Target, Nudix hydrolase domain-containing protein: MSPNKACPLVLSSIPGTHILLFRHPLAGVQLVKGTIEAGETPAQAALRELSEESGIDAASVVSDLGCWDAEHLNQIWSFQLCDTQALLPEQWTHQTQDDHGHAFSFFWAPLDDLPYADCHPVFRRALRYLTTLLAAQGYVLAHDKRITKPAVKRQHADT

Starting minibinder: VDEVLETAREFRRYLRLTRRDARALLEASRRSKRAFHRERDRIAERVPPEFKQEFYFYLSDPDLEFLEALVRD

Folding the sequences together gives this model.
């Protein structure tokens, strides 16, 4: 199964695993994703898309989590787990060069309380798959709201 | 099953895309991502409000195969 889309995943932990998502102002909550271009590996495409869509430039791929058949327009998504060198904010906005009319709002979501209702069904299926995949690899699911992210660049969202 | 073609036909019908609009999107995509986004946003003004989220979901990162399918009937 040869992928045509790359998805960089950025996780934070302590006390539970949170995943970086963004809100597209018109399309809802998404993972960073983009087309793997000619001459790119999936890892290279994932890092390029992460930089382009989120502004995160100091990252590396630490694990290839495999491919997923999205059952959507012949898309096969490659999930690439990334590690960032810099502290990341709890939330931020990034305006892409390719989508000048729209700013993406980045935030952290706990894997056991993902905002499924705000996702298109394809992203909902992707996130359900990812929770299963990450749990099988030993990532902790957290539901206790008193637990915060002290050393990683995320906090609970403001009320 | 050619689900890309079926999906493209349904997308055009529900979102009231003309074949002319579909061709404009395909041609703009061949020029640049910026040209594509400009054309997409122009067309979006005619998309019913309840369908704008789906419109932008499909056209935020379209494959060439999908854009080519939009032109066909």
């Amino acid at each position: 199964m040869s992928p045509n889309k790359a998805c960089p995943l950025v996780l934070s932990s302590i006390p539970g695993t949170h995943i970086l998502l963004f809100r597209h102002p018109l399309a809802g909550v998404q993972l960073v994703k983009g087309t793997i271009e000619a001459g790119e590996t999936p890892a290279q495409a994932a890092l390029r898309e992460l930089s382009e869509e989120s502004g995160i430039d100091a990252a590396s791929v630490v694990s290839d989590l495999g491919c997923w058949d999205a059952e959507h327009l012949n898309q096969i998504w490659s999930f690439q787990l990334c590690d960032t060198q810099a502290l990341l904010p709890e939330q931020w906005t990034h305006q892409t060069q390719d989508d000048h009319g729209h700013a993406f709002s980045f935030f952290w979501a706990p894997l056991d309380d993902l905002p499924y209702a705000d996702c298109h069904p394809v992203f909902r299926r992707a996130l359900r798959y990812l929770t299963t995949l990450l749990a099988a690899q030993g990532y902790v699911l957290a539901h206790d709201k008193r637990i915060t992210k002290p050393a990683v660049k995320r906090q609970h969202a403001d009320t | 099953v050619d689900e890309v073609l079926e999906t493209a036909r349904e997308f055009r019908r529900y979102l009231r895309l003309t074949r002319r609009d579909a061709r404009a999107l395909l041609e703009a995509s061949r020029r640049s991502k910026r040209a594509f986004h400009r054309e997409r946003d122009r067309i979006a003004e005619r998309v019913p409000p309840e369908f704008k989220q789906e419109f932008y979901f499909y056209l935020s990162d379209p494959d060439l195969e999908f854009l080519e399918a939009l032109v066909r009937d």

All structures here are computer models, and all effects on binding are predicted from them rather than measured.

## Candidate 1: D63L

D63, in a loop of the binder, forms a salt bridge with target K5. With D63L, predicted binding improves, and this candidate becomes the running best. The leucine rests against target N4, K5 and Q75, while binder D61 now lies near the like charge of target E49. Although these neighbours of the leucine are polar, their side chains have carbon stems, and covering them is probably worth more than the salt bridge.

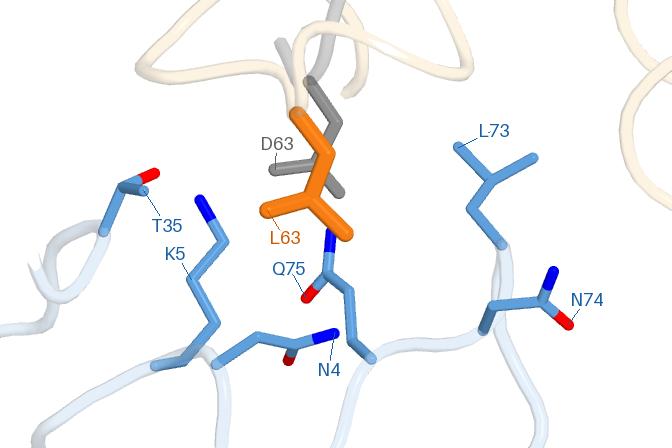
D63L with target N4, K5, L73 and Q75, showing the old side chain in gray, the new one in orange and target residues in blue. Throughout, dashed lines are the polar contacts of just the one model drawn; a bond that most other predictions lack is treated as absent in the text.

## Candidate 2: R34F

Binder R34, in helix 3, only grazes target D98. It seems from the model that R34F, when placed in the running best, is inconsequential for binding, and it is not kept. The phenylalanine lies against target D98 and H100. The added packing may just offset the removal of a positive charge near an acidic loop.

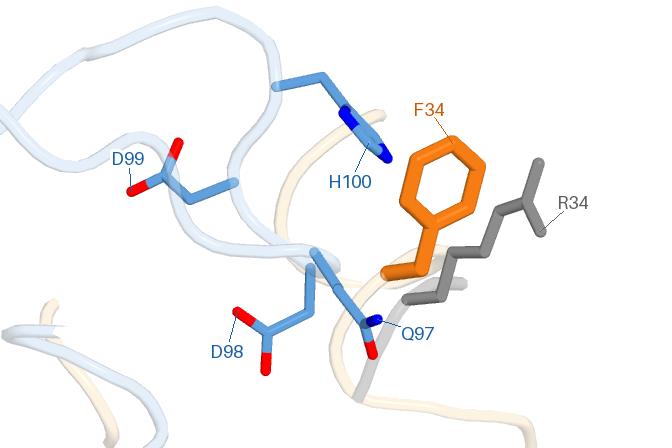
R34F beside target Q97, D98, D99 and H100.

## Candidate 3: H37N

In the running best, H37 of binder helix 3 leans on target D98. When H37N is introduced, predicted binding to the target improves, and the mutation is carried forward. The asparagine hydrogen-bonds to the backbone of target D98, although binder D61 loses its salt bridge with target K5. Histidine makes such a hydrogen bond in the starting design, so the compact amide may simply hold it more readily.

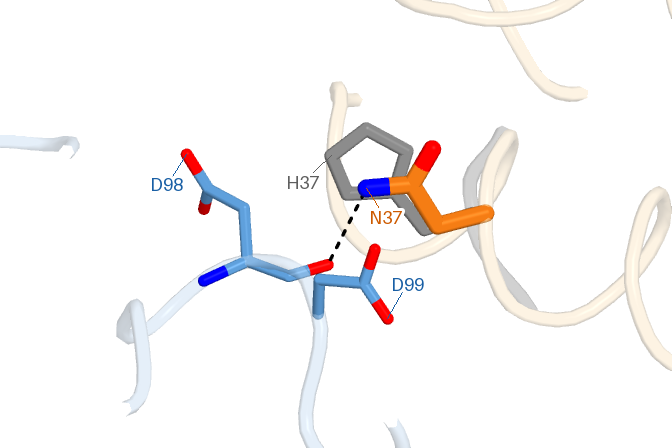
H37N beside target D98 and D99.

## Candidate 4: R34V

Binder R34 now brushes target Q97, D98 and H100. Checked in silico, R34V looks neutral for binding, and arginine stays. The valine settles against target D98. As with phenylalanine, nonpolar contact with this polar loop appears to offer no net advantage over a loosely engaged arginine.

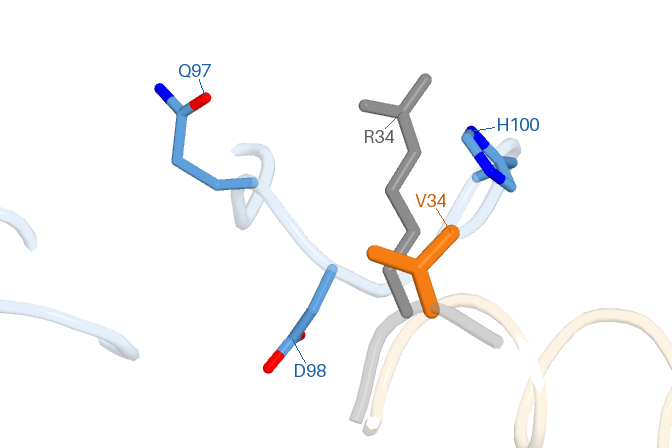
R34V beside target Q97, D98 and H100.

## Candidate 5: L15G

L15, in binder helix 1, has no consistent contact with the target. When L15G is modelled, the complex is stabilized, and the mutation joins D63L/H37N in the running best. The glycine has no consistent contact either, but binder R34 gains a hydrogen bond to target H100, and binder E54 gains packing against target H120. A small shift of the helices could be responsible. The effect appears indirect, and since glycine usually weakens helices, it offers no general rule.

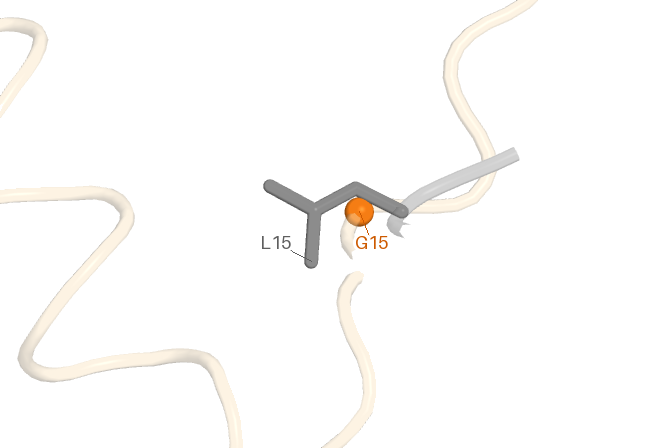
L15G, with no target residue near enough to be drawn.

## Candidate 6: V1I

V1, at the binder's amino terminus, does not steadily engage the target. With V1I, predicted binding holds steady, and the running best is unchanged. Isoleucine is equally disengaged, so its extra carbon presumably has nothing to contribute.

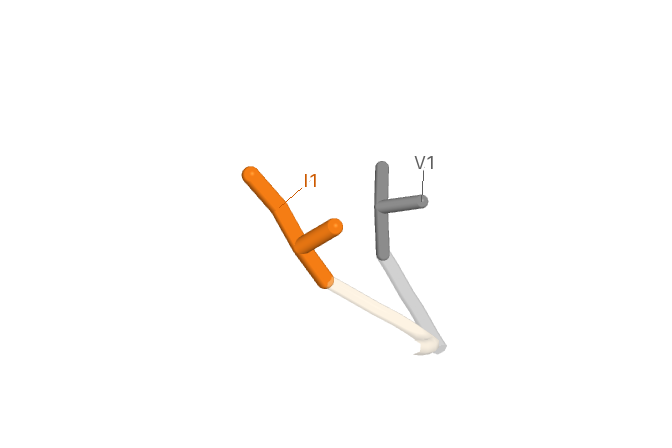
V1I, with no target residue close enough to appear.

## Candidate 7: E54R

E54, in binder helix 4, lies against target H120 and hydrogen-bonds to it. It seems from the prediction that E54R is strongly unfavorable to binding, and it is discarded. The arginine finds no lasting partner. Binder E3 picks up contacts with target H72 and L73, but binder K33 comes off target D98, and binder R34 loses its hydrogen bonds to target Q97 and H100. A long, positive hydrogen-bond donor probably cannot replace the carboxylate acceptor beside this histidine.

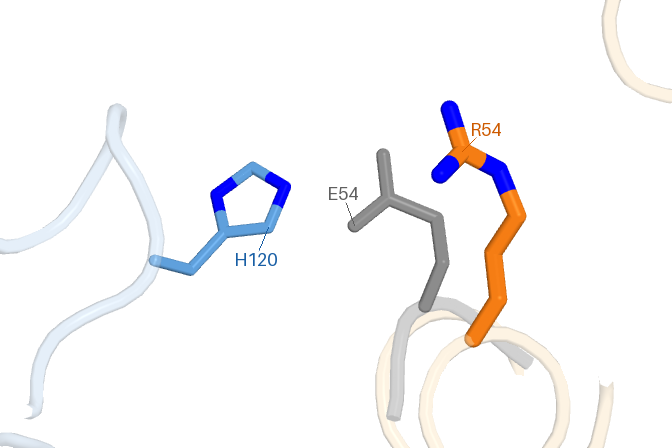
E54R beside target H120.

## Candidate 8: K33V

K33, in binder helix 3, forms salt bridges with target E49 and E52 and rests on target D98, despite the nearby positive charge of target R48. When K33V is introduced into the running best, predicted binding declines sharply, so lysine is retained. The valine only skims target Q97, and binder R34 loses its hold on target H100. A short, neutral side chain can neither reach nor pair with the glutamates, which likely explains the loss.

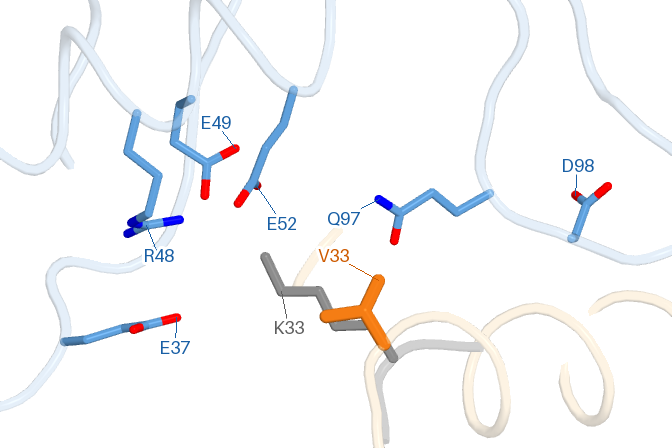
K33V with target R48, E49, E52, Q97 and D98.

## Candidate 9: F57M

F57, in binder helix 4, nestles among target H72, H120, V122 and F123. Checked in silico, F57M looks like a downgrade in binding and is not adopted. Methionine still meets target H120 and F123 but misses H72 and V122, and binder E54 no longer packs against target H120. The flexible chain apparently fills this largely aromatic site less completely than a flat ring does.

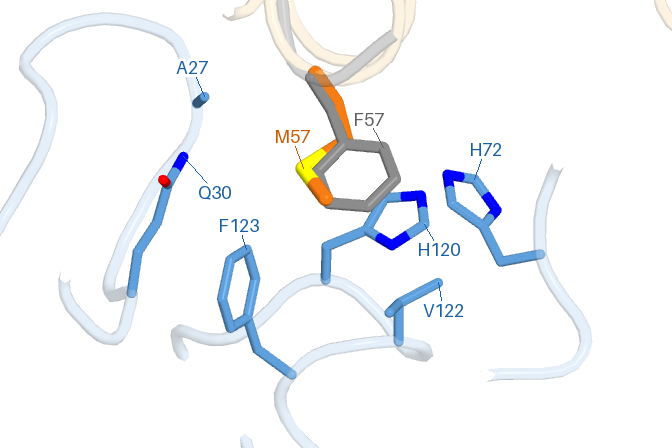
F57M among target H72, H120, V122 and F123.

## Candidate 10: N37H

Binder N37 hydrogen-bonds to the backbone of target D98, and N37H restores the starting residue. When this reversal is modelled, the complex is destabilized, so asparagine remains. The histidine makes no stable contact, and binder R34 loses its hydrogen bond and packing with target H100. This agrees with candidate 3 and suggests that asparagine helps seat helix 3 against the target loop.

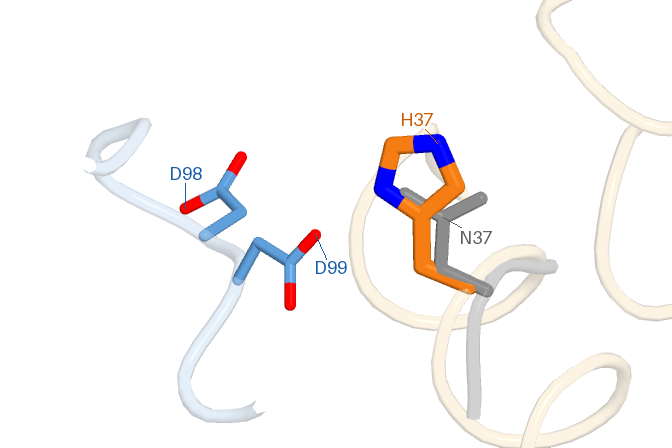
N37H beside target D98 and D99.

## Candidate 11: V4A

V4, in binder helix 1, sits against target L73. With V4A, computed binding weakens, and valine is kept. The alanine makes only glancing contact with target N74, and binder L63 parts from target Q75. Binder T7, Y58 and F66 also gather around target L73, so trimming the valine probably leaves a gap in this hydrophobic cluster.

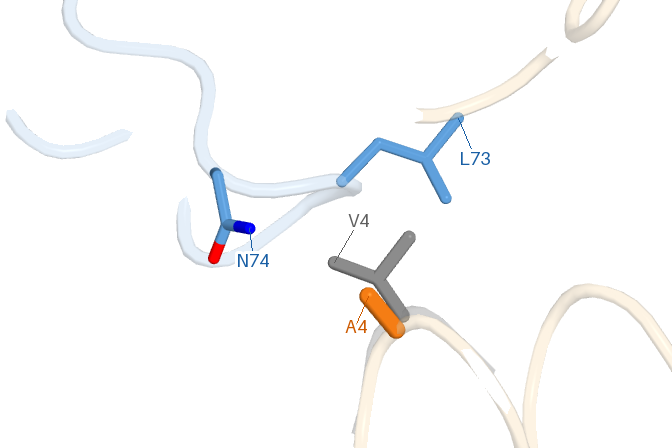
V4A beside target L73 and N74.

## Candidate 12: R40S

R40, in binder helix 3, forms a salt bridge with target D99. It seems that R40S, when placed in the running best, is unfavorable to predicted binding, and it is set aside. Serine has no steady partner on the target. Binder R34 takes over the salt bridge with target D99 but gives up target H100, and binder K33 leaves target D98. The rearrangement appears to repair one interaction at the expense of others.

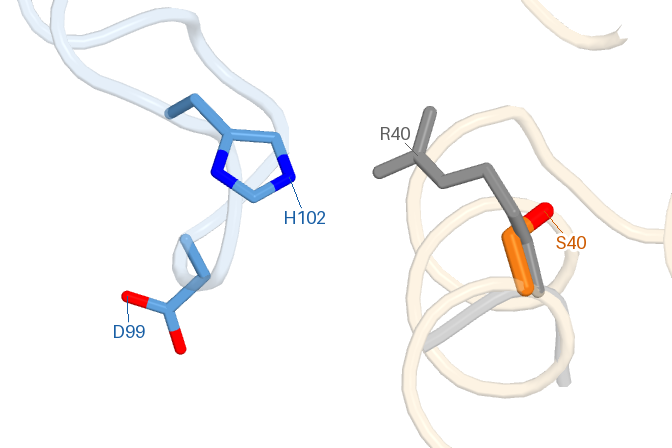
R40S beside target D99 and H102.

## Candidate 13: R40Y

R40Y replaces the same binder arginine, the partner of target D99, with an aromatic residue. When it is introduced into the running best, predicted binding declines steeply, and arginine again stays. The tyrosine does not settle on the target. Binder D41 gains a hydrogen bond to target H100, but binder R34 loses its hydrogen bonds to target Q97 and H100, and binder K33 its packing with target D98. Together with serine, this suggests that the position needs positive charge, for which bulk is no substitute.

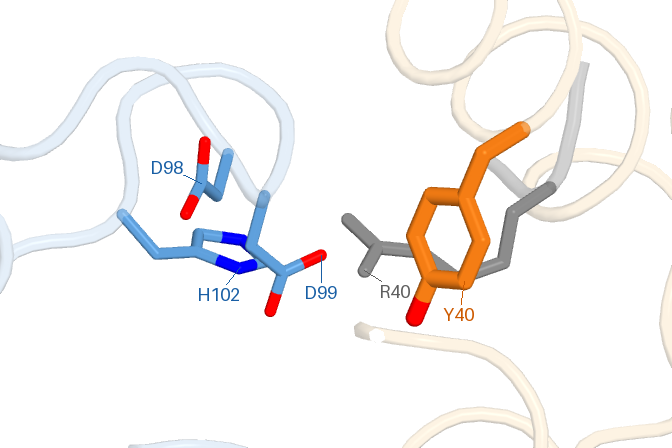
R40Y beside target D98, D99 and H102.

## Candidate 14: E54Y

Binder E54 engages target H120 through both packing and a hydrogen bond. Checked in silico, E54Y looks like a major downgrade in binding and is dropped. Tyrosine keeps the packing but not the hydrogen bond. Binder Q53 gains contact with target L26, while binder R34 stops packing against target H100. Both arginine and tyrosine forfeit the bond to target H120, which points to the carboxylate as the important feature.

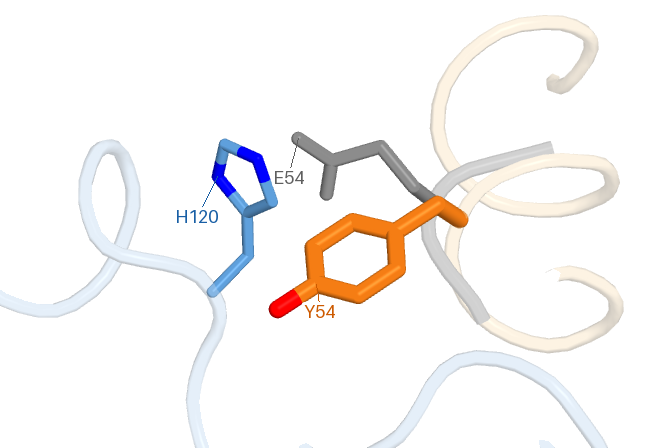
E54Y beside target H120.

## Candidate 15: L63I

Binder L63 lies against target N4, K5 and Q75, and L63I exchanges it for its isomer. When L63I is modelled, the complex is greatly destabilized, so leucine is retained. Isoleucine only brushes target N4, K5 and L73. Size and hydrophobicity hardly change, so shape is the likely cause: branching next to the backbone may keep the side chain from lying snugly on this surface.

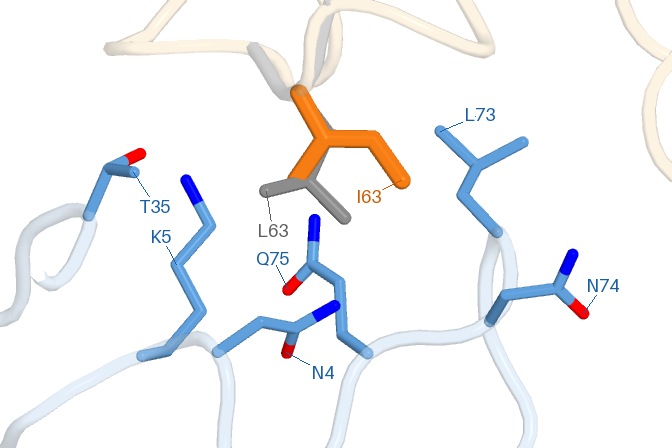
L63I with target N4, K5, L73 and Q75.

## Candidate 16: N37Y

Binder N37 holds the backbone of target D98 by a hydrogen bond. With N37Y, binding is expected to weaken, and the running best stands. The tyrosine leans on target D98 without that bond, and binder R34 loses its packing with target H100. Like histidine, this larger ring seems less suited than a small amide to meeting the loop's backbone.

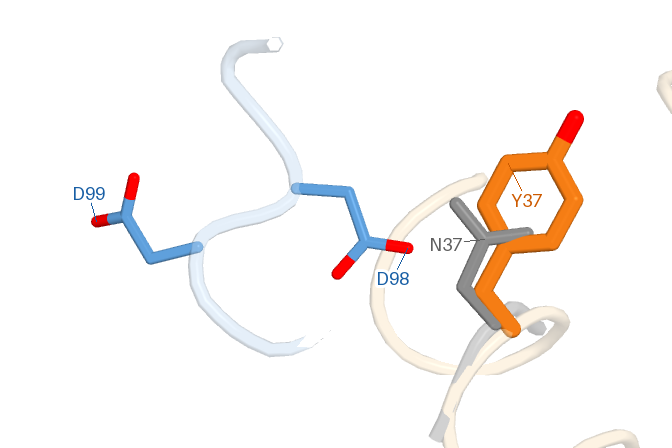
N37Y beside target D98 and D99.

## Candidate 17: L63S

L63S puts a small polar residue where the binder's leucine covers target N4, K5 and Q75. In the model, the mutation seems highly unfavorable to binding, and it is not kept. Serine makes no lasting contact. Binder D61 regains its salt bridge with target K5 and its packing with target G34, and it moves clear of target E49, but its backbone loses a hydrogen bond to target T35. Those gains apparently fall well short of replacing the leucine's nonpolar contact.

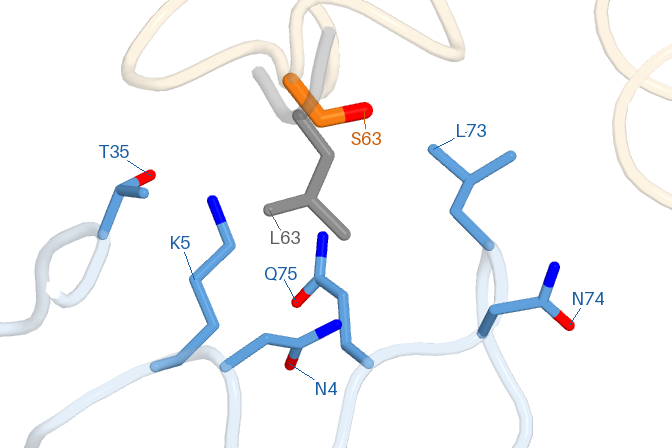
L63S with target N4, K5, T35 and Q75.

## Candidate 18: Y56P

Y56, in binder helix 4, lies across target H24, L26 and H102. When Y56P is introduced into the running best, predicted binding declines severely, and tyrosine stays. The model cannot place this candidate reliably on the target, so no new contacts can be assigned. Proline removes the aromatic ring and lacks the backbone NH that a helix needs, so it may also distort the segment carrying binder E54, F57 and Y58.

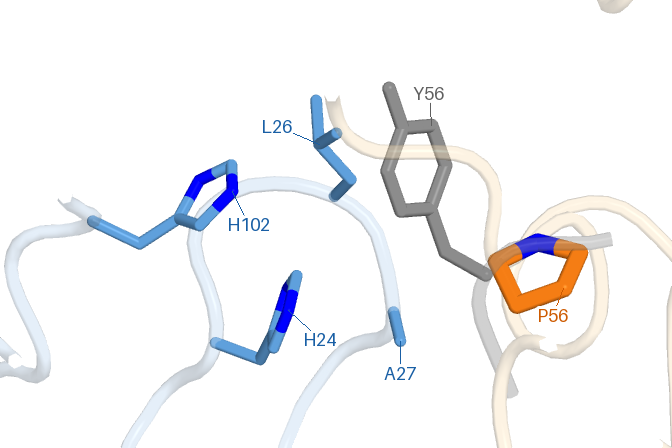
Y56P with target H24, L26, A27 and H102.

## Candidate 19: F57Q

Binder F57 occupies the site lined by target H72, H120, V122 and F123. When F57Q is modelled, the complex is strongly destabilized, and phenylalanine is retained. Glutamine hydrogen-bonds to target Q30 and still touches target H120 and F123, but not H72 or V122. Binder E65 gains packing with target N74, while binder E54 loses packing with target H120. Methionine gives up the same contacts at a smaller cost, so placing a polar amide in this site probably adds a further penalty.

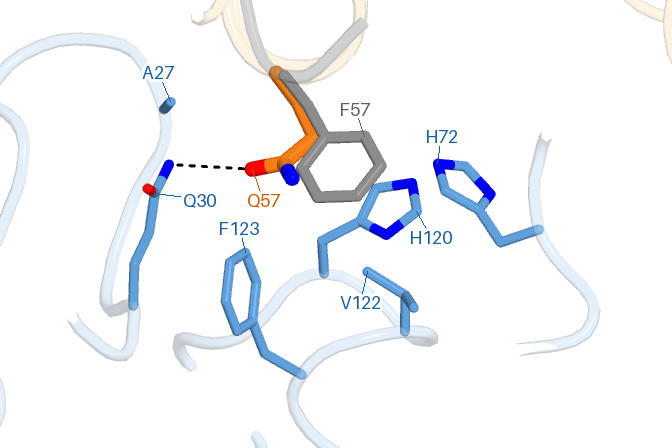
F57Q among target Q30, H72, H120, V122 and F123.

## The final design and what the target favors

The best design overall is candidate 5, which carries L15G/H37N/D63L. It is predicted to bind far better than the starting design, and its interface is modelled with confidence.

Final sequence: VDEVLETAREFRRYGRLTRRDARALLEASRRSKRAFNRERDRIAERVPPEFKQEFYFYLSDPLLEFLEALVRD

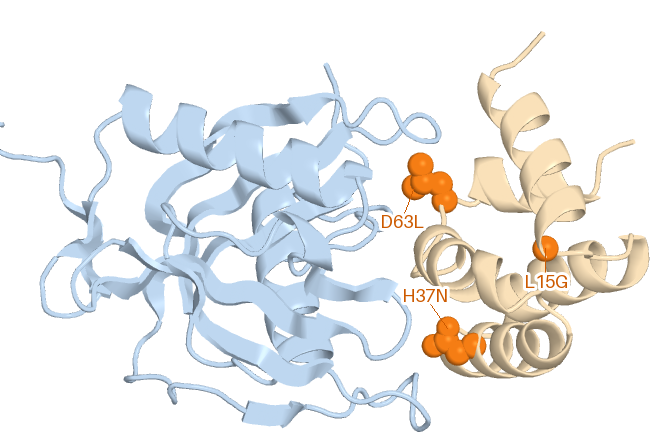
The whole final complex, with the target in pale blue, the binder in pale orange and the L15G/H37N/D63L changes as orange spheres.

The predictions favor an intact binder helix 4 with aromatic side chains: F57 against target H72, H120, V122 and F123, and Y56 against target H24, L26 and H102, although the proline result cannot separate that ring's value from the helix's. Beside them, binder position 54 favors a glutamate that hydrogen-bonds to target H120. Nonpolar packing depends on fit, with leucine preferred at binder position 63 against target N4, K5 and Q75, and valine over alanine at position 4 against target L73.

Along binder helix 3, the predictions favor long, positive side chains facing the target's acids, with K33 at target E49 and E52 and R40 at target D99. A small amide at binder position 37 suits the backbone of target D98. Binder position 1 tolerates isoleucine, and position 34 tolerates phenylalanine or valine, though both are tested before its arginine bonds to target H100. The predicted benefit of binder G15 may be particular to this scaffold.

The models disfavor removing the helix 3 salt bridges, trading the hydrogen bonds at binder positions 37 and 54 for bulk, shrinking or rebranching well-fitted nonpolar side chains, putting a flexible or polar residue at position 57, and placing proline at position 56 within the binding helix.